Designing an antibody Fv against a Rab-GAP TBC domain

A proline set within a helix is the landmark of this largely helical site on a Rab-GAP TBC domain-containing protein from Euteleostomi. Its ring offers a small nonpolar surface among many charged and polar side chains.

Target sequence: MLGLRSDQEVLGELVRTKAPAVGQLMDQYPGIWTLVVSRWFICLYIDILPIETVLRIWDCLFYEGSKVLFRVALTLIVHHQSEILRARSLPDVCECFKQITQGAFTLDCHTFMQKIFSEPGSLSRTTIEKLREKYRKQVEEESHQP

Starting Fv: VH: QVQLTESGPGLVAPSQSLSITCTVSGFSLKIYGIHWVRQPPGKGLEWLVVIYRYGSTYYNSALKSRLSISKDNSKSQVFLKMNSLQTDDTAMYYCARYAPENYWGQGTTLTVSS VL: DIELTQSPATLSVTPGDSVSLSCRASQSVRDAFHWYQQKSHESPRLLIKYKDISASGIPSRFSGSGSGTDFTLSINSVETEDFGMYFCQQFYQYPFTFGGGTKLEIK

Here is the predicted structure of the unmutated complex.
Amino acid sequence: MLGLRSDQEVLGELVRTKAPAVGQLMDQYPGIWTLVVSRWFICLYIDILPIETVLRIWDCLFYEGSKVLFRVALTLIVHHQSEILRARSLPDVCECFKQITQGAFTLDCHTFMQKIFSEPGSLSRTTIEKLREKYRKQVEEESHQP
Amino acid sequence: QVQLTESGPGLVAPSQSLSITCTVSGFSLKIYGIHWVRQPPGKGLEWLVVIYRYGSTYYNSALKSRLSISKDNSKSQVFLKMNSLQTDDTAMYYCARYAPENYWGQGTTLTVSS
Amino acid sequence: DIELTQSPATLSVTPGDSVSLSCRASQSVRDAFHWYQQKSHESPRLLIKYKDISASGIPSRFSGSGSGTDFTLSINSVETEDFGMYFCQQFYQYPFTFGGGTKLEIK
């Protein structure tokens, strides 16, 4: 879906800004963001994160809007940079992205929710909207190329 | 085969502006980002800037006021512009693709002298 | 900016010796760390990526180790083609920075 592909590219851009080492690792694998995070955005983290944490994220969606989805993804990635950077292959990256969604960091929903507003740093709604429009145009142009 | 080739004016007077071109082949600028790095004679390496596939740019803050980067995907070219040149901008200028494999151009020398 | 300090500045060795080059970061760069080789009149060549992974085509006598702020490049049994400059790089945060270099020269 066009909007989903755009948001996956927006995440890639935000990672290049906030965690450039992970961005460079992921650039080794064209299409990797779609492969590892598409379900995060499609399912709004259902069956990705622990249920109590998912419910808290959904509460924030009402008040903060969809930028919370990017805060969650960035927090998972920034917090687990060292683990991600140890990946040696595409299967290692895929396994790592599954593992970072589970465990103590995500089970403690109070602490996790505090982290999503601190670990990514500043993330404005205007920045996300500009990136969405940029990548929506790029994705559309790629679809219509002869 | 992946290739990067830098080209520039070679010699420029102080206070003037410079444009250096990186021409790439064997891969698409629509997919991969390009970095610029310089090396003064007999000295170490200094990272300058990166431009990513969709045009996002990140500059070395010490030089940001004088640098700009742009590209033309259809020509497979990346352009580095630097204003207000000083003699200490004399260096070898490299373009590079860092990922998925690391490739560097052979560099182009810039001398800033009156 | 994250400062990288390489030591020693110059290392004089005989072919066949084993050596270690050091790079210390002013703050943790986690595993976001590369080693480059630069021979006379050549472009830099990536040797070790992400602290301890050999780049494509790099001889097994080169290895990386360390963590966080302290990194080591080891060359086991130096060969004549290994003489030149060695640079470390961090890419944990912008701006990316290089160390000042270590010159490996024949004794």

Every structure and binding outcome here comes from computation, not measurement. Numbering runs sequentially along each chain rather than following an antibody scheme.

At the start, light-chain Tyr94 and Phe96 rest on that proline, target Pro20, while heavy-chain CDR-H2 reaches target residues including Glu13, Thr17 and Lys134. Each round modifies the baseline, the best design so far.

1. Should heavy-chain R53N and Y98L be adopted, the target is predicted to be held far more weakly. Beforehand, heavy-chain Arg53 forms a salt bridge with target Glu9, and Tyr98 in CDR-H3 grazes target Gln24. Asparagine lacks the charge for that bridge, but the variant cannot be placed reliably on the target, so the cause stays open. The baseline stands.

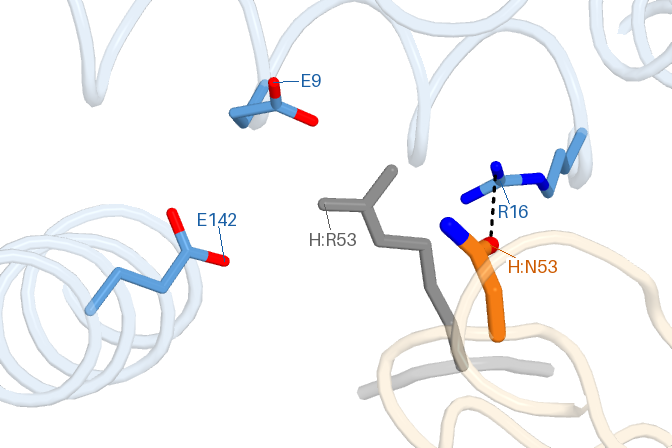
Heavy-chain R53N, with the old side chain gray, the new one orange, and target Glu9, Arg16 and Glu142 blue. These views use one predicted model apiece and draw its polar contacts as dashes; a bond that most other predictions lack is treated as absent in the text.

2. Introduced into the baseline, heavy-chain Y98M produces essentially no change in predicted binding. Methionine skims target Gln24 as tyrosine does, suggesting that the aromatic ring adds little. Some polar contacts elsewhere disappear, including the salt bridge to target Glu9, without evident cost. The substitution is not kept.

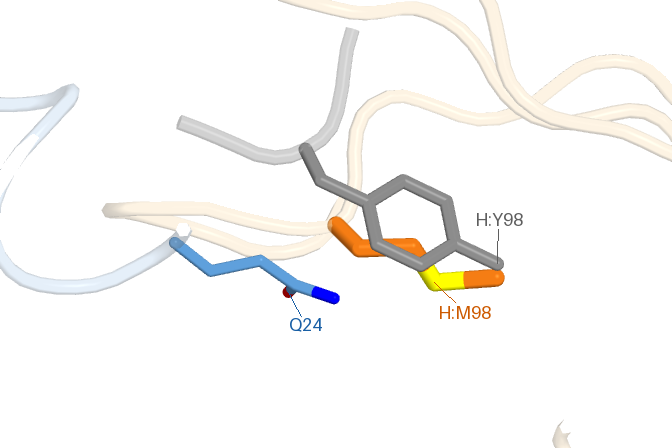
Heavy-chain Y98M beside target Gln24.

3. Introduce heavy-chain Y54G and A99I and you get no real shift in modelled binding. Glycine in CDR-H2 gives up the tyrosine's packing against target Glu9, Tyr135 and Gln138, and hydrogen bonds to target Lys134 and Glu142 go too. In CDR-H3, isoleucine settles against target Asp27 and Gln28, which alanine only brushes. Gain may offset loss, and neither substitution is retained.

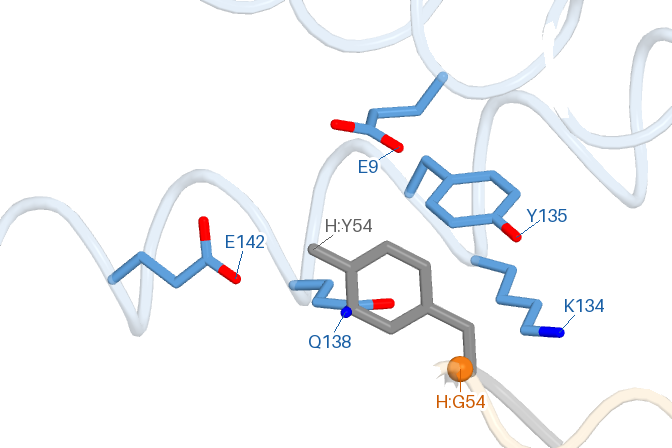
Heavy-chain Y54G with target Glu9, Lys134, Tyr135, Gln138 and Glu142.

4. Summary for light-chain D31V: a large predicted improvement. The CDR-L1 aspartate lies against target Leu85 and forms a salt bridge with target Arg86. Valine surrenders the bridge but keeps the leucine contact, where a nonpolar side chain is probably the better partner. Neighbouring light-chain Arg30 also gains a hydrogen bond to the backbone of target His79. This becomes the baseline.

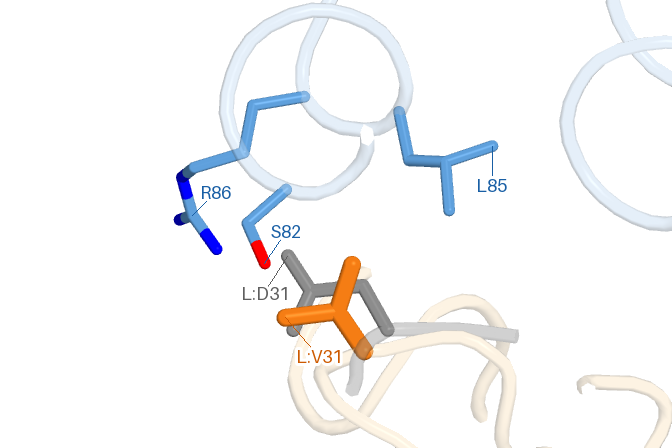
Light-chain D31V with target Ser82, Leu85 and Arg86.

5. Should heavy-chain Y58L and light-chain Y92H be adopted, the expected grip on the target is far weaker. Heavy-chain Tyr58 hydrogen-bonds to target Glu13 and Thr17, which leucine, lacking a hydroxyl, cannot reproduce. Light-chain position 92 makes only glancing contact with target Pro20 and Gln81 either way. The heavy-chain change is thus the likelier cause, though it is not isolated. Both are dropped.

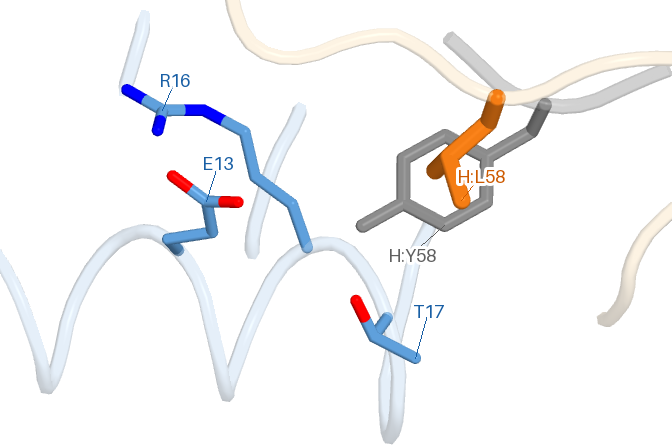
Heavy-chain Y58L with target Glu13, Arg16 and Thr17.

6. Introduced into the baseline, heavy-chain Y98L and light-chain Q93T produce a gain in computed binding. The leucine makes no lasting contact with the target, and the CDR-L3 threonine grazes target Pro20 just as glutamine does. The contacts do not explain the gain. Both substitutions are carried forward.

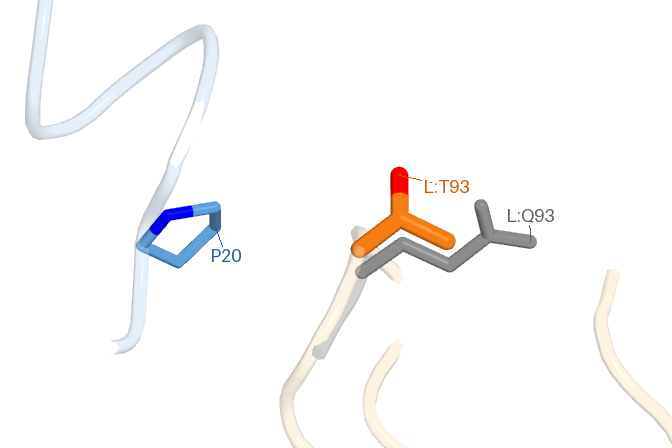
Light-chain Q93T beside target Pro20.

7. Introduce light-chain V31R and F91V and you get a steep decline in predicted binding. The new arginine still meets target Leu85 but brings positive charge close to target Arg86, where repulsion is plausible. In CDR-L3, valine loses the phenylalanine's packing on target Ala21 and makes a backbone hydrogen bond there instead. Either change could be costly, and the baseline stays.

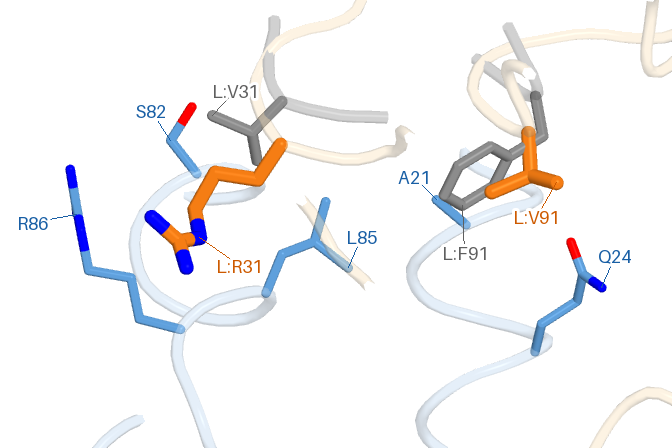
Light-chain V31R and F91V with target Ala21, Gln24, Ser82, Leu85 and Arg86.

8. Summary for heavy-chain Y32F and A99G: a modelled improvement. Phenylalanine in CDR-H1 leans on target Gln28, which tyrosine scarcely reaches. Glycine loosens the packing that alanine has by now made with target Gln24, and adjacent heavy-chain Pro100 gains contact with target Leu25. Trimming a hydroxyl and a methyl may let the loops settle better, although their shares cannot be separated. Both join the baseline.

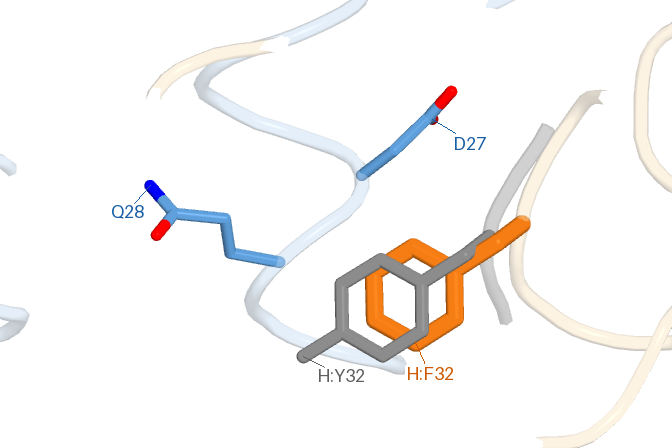
Heavy-chain Y32F with target Asp27 and Gln28.

9. Should light-chain Y94E be adopted, the target is predicted to be held far more weakly. The CDR-L3 tyrosine covers target Pro20 and hydrogen-bonds to the backbone of target Arg16, whereas glutamate finds no stable partner. Aromatic rings stack well on proline, and a shorter, charged side chain probably prefers water. The tyrosine stays.

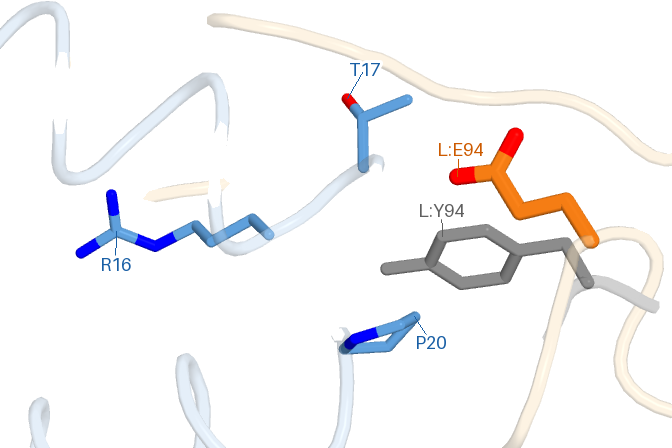
Light-chain Y94E with target Arg16, Thr17 and Pro20.

10. Introduced into the baseline, heavy-chain L98I and light-chain Y94L produce a loss in computed binding. Isoleucine adds a backbone hydrogen bond to target Gln24, but the light-chain leucine only brushes target Arg16, Thr17 and Pro20, losing the tyrosine's packing and hydrogen bond. Read alongside round 9, this suggests that nonpolar character alone cannot replace that tyrosine. Neither substitution is kept.

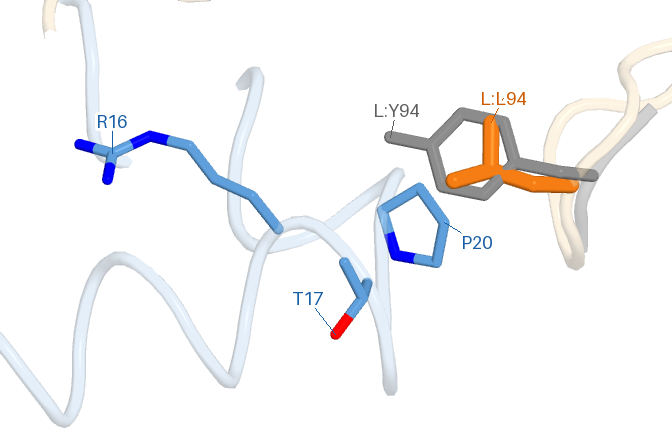
Light-chain Y94L with target Arg16, Thr17 and Pro20.

11. Introduce heavy-chain Y52G and light-chain F91Y and you get a sharp decline in expected binding. In the baseline, heavy-chain Tyr52 lies against target Arg16 and light-chain Phe91 against target Ala21. Removing the first ring may cost packing, and adding a hydroxyl to the second may crowd it. With no trustworthy model of this complex, both ideas are conjecture. The baseline holds.

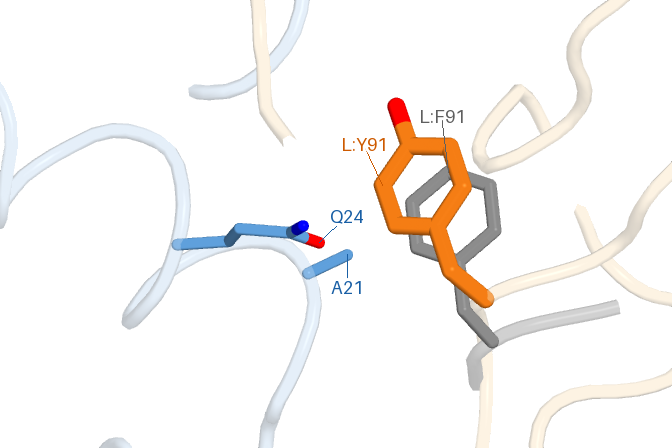
Light-chain F91Y with target Ala21 and Gln24.

12. Summary for heavy-chain S56Y and G99L: a large predicted setback. The small CDR-H2 serine hydrogen-bonds to target Glu13 and Lys134. Tyrosine trades those bonds for packing on target Thr17 and Leu131, and heavy-chain Tyr58 also loses its bond to that glutamate. Leucine meanwhile presses on target Gln24. Added bulk seems a poor exchange for this polar network, though either substitution may contribute. Both are discarded.

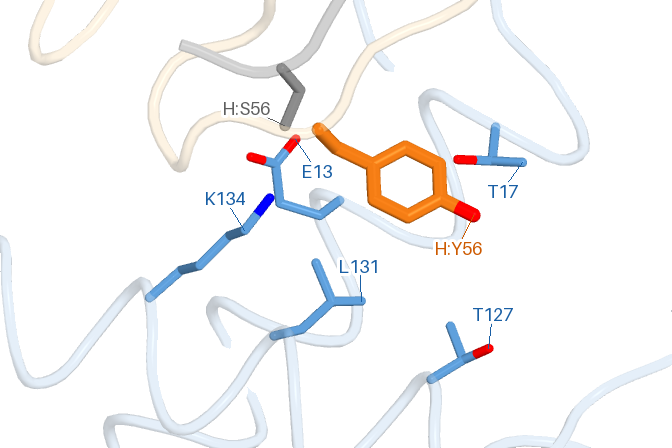
Heavy-chain S56Y with target Glu13, Thr17, Leu131 and Lys134.

13. Should heavy-chain I31N and R53S be adopted, the modelled hold on the target weakens. Asparagine in CDR-H1 keeps the isoleucine's contact with target Pro30. Heavy-chain Arg53 now forms a salt bridge with target Asp27, which serine hardly reaches. Losing that bridge may outweigh any relief from removing a positive charge near target Arg16. The baseline is unchanged.

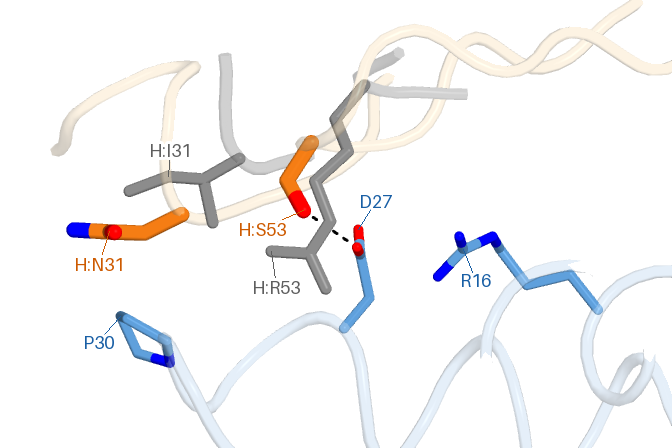
Heavy-chain R53S and I31N with target Arg16, Asp27 and Pro30.

14. Introduced into the baseline, heavy-chain R53S and P100N produce a loss in predicted binding. Serine again forfeits the bridge to target Asp27. Asparagine in CDR-H3 preserves the packing on target Leu25 and Gln28 and adds a hydrogen bond to target Arg88. That apparently fails to repay the lost bridge, or perhaps the lost rigidity of proline. Neither goes forward.

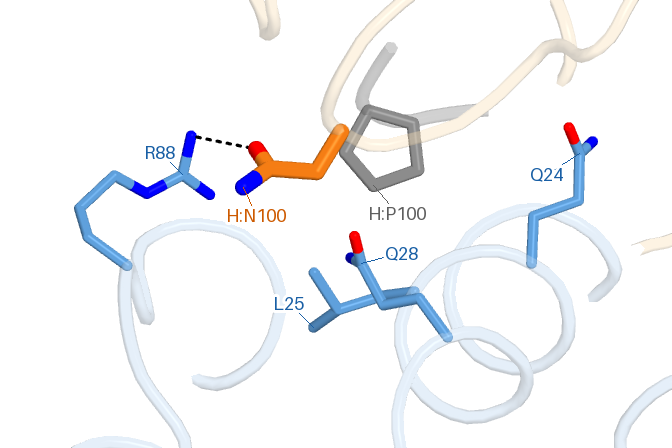
Heavy-chain P100N with target Gln24, Leu25, Gln28 and Arg88.

15. Introduce heavy-chain G99R and you get a large decline in computed binding. Arginine lies more fully against target Gln24 than glycine does, but heavy-chain Phe32 loses its packing on target Gln28, as does heavy-chain Pro100 on target Leu25. The long, charged side chain probably disturbs the fit gained in round 8. Glycine stays.

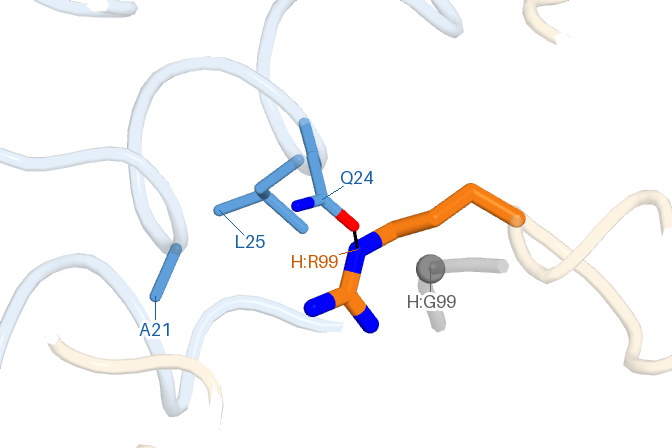
Heavy-chain G99R with target Ala21, Gln24 and Leu25.

16. Summary for heavy-chain R53S and light-chain F96W: a large setback in the prediction. Serine leaves target Asp27 without its bridge, while tryptophan in CDR-L3 keeps the contact with target Pro20 and extends to target Gln24. The loss exceeds those of the other R53S rounds, hinting that the larger ring fits poorly, though neither substitution is tested alone. Both are set aside.

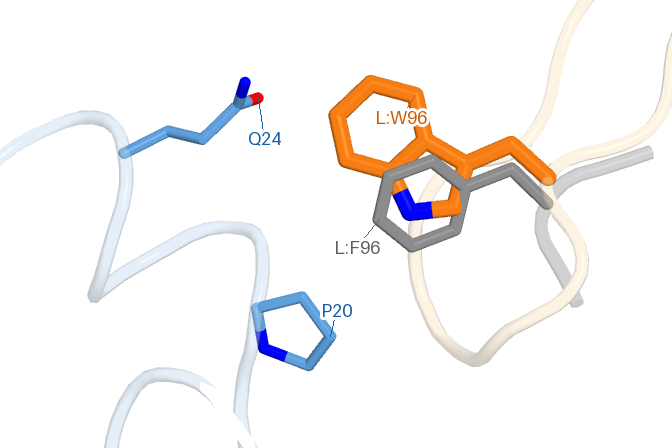
Light-chain F96W with target Pro20 and Gln24.

The best design overall is the baseline from round 8, carrying heavy-chain Y32F, Y98L and A99G with light-chain D31V and Q93T. It is predicted to bind far better than the start, and its interface is modelled with confidence.

Final Fv: VH: QVQLTESGPGLVAPSQSLSITCTVSGFSLKIFGIHWVRQPPGKGLEWLVVIYRYGSTYYNSALKSRLSISKDNSKSQVFLKMNSLQTDDTAMYYCARLGPENYWGQGTTLTVSS VL: DIELTQSPATLSVTPGDSVSLSCRASQSVRVAFHWYQQKSHESPRLLIKYKDISASGIPSRFSGSGSGTDFTLSINSVETEDFGMYFCQQFYTYPFTFGGGTKLEIK

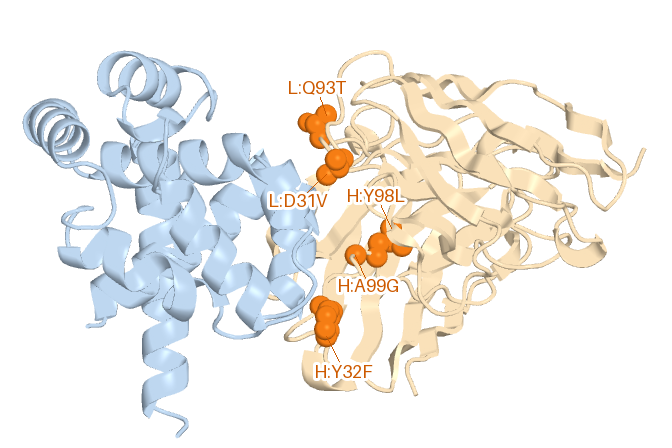
The final complex, with the target pale blue, the binder pale orange and the side chains that differ from the start as orange spheres.

What the predictions favor is aromatic packing around target Pro20 and Ala21, supplied by light-chain Phe91, Tyr94 and Phe96. The evidence is firmest for the tyrosine, which also bonds to the backbone of target Arg16. Beside target Leu85, they favor a small nonpolar side chain, light-chain Val31, even at the price of a salt bridge.

On the heavy chain, paired substitutions point to keeping the hydroxyls of Ser56 and Tyr58 for target Glu13, Thr17 and Lys134, and the positive charge of heavy-chain Arg53 for target Asp27. Heavy-chain Phe32 and Pro100 supply packing around target Leu25 and Gln28, with glycine favored at heavy-chain position 99, although isoleucine there is tolerated in one earlier pairing.

The predictions argue against charge at light-chain position 31, glutamate at light-chain position 94 and arginine at heavy-chain position 99. More tentatively, they discourage extra bulk at heavy-chain position 56 and light-chain position 96. On this surface, a larger side chain can add contacts and still lower predicted binding.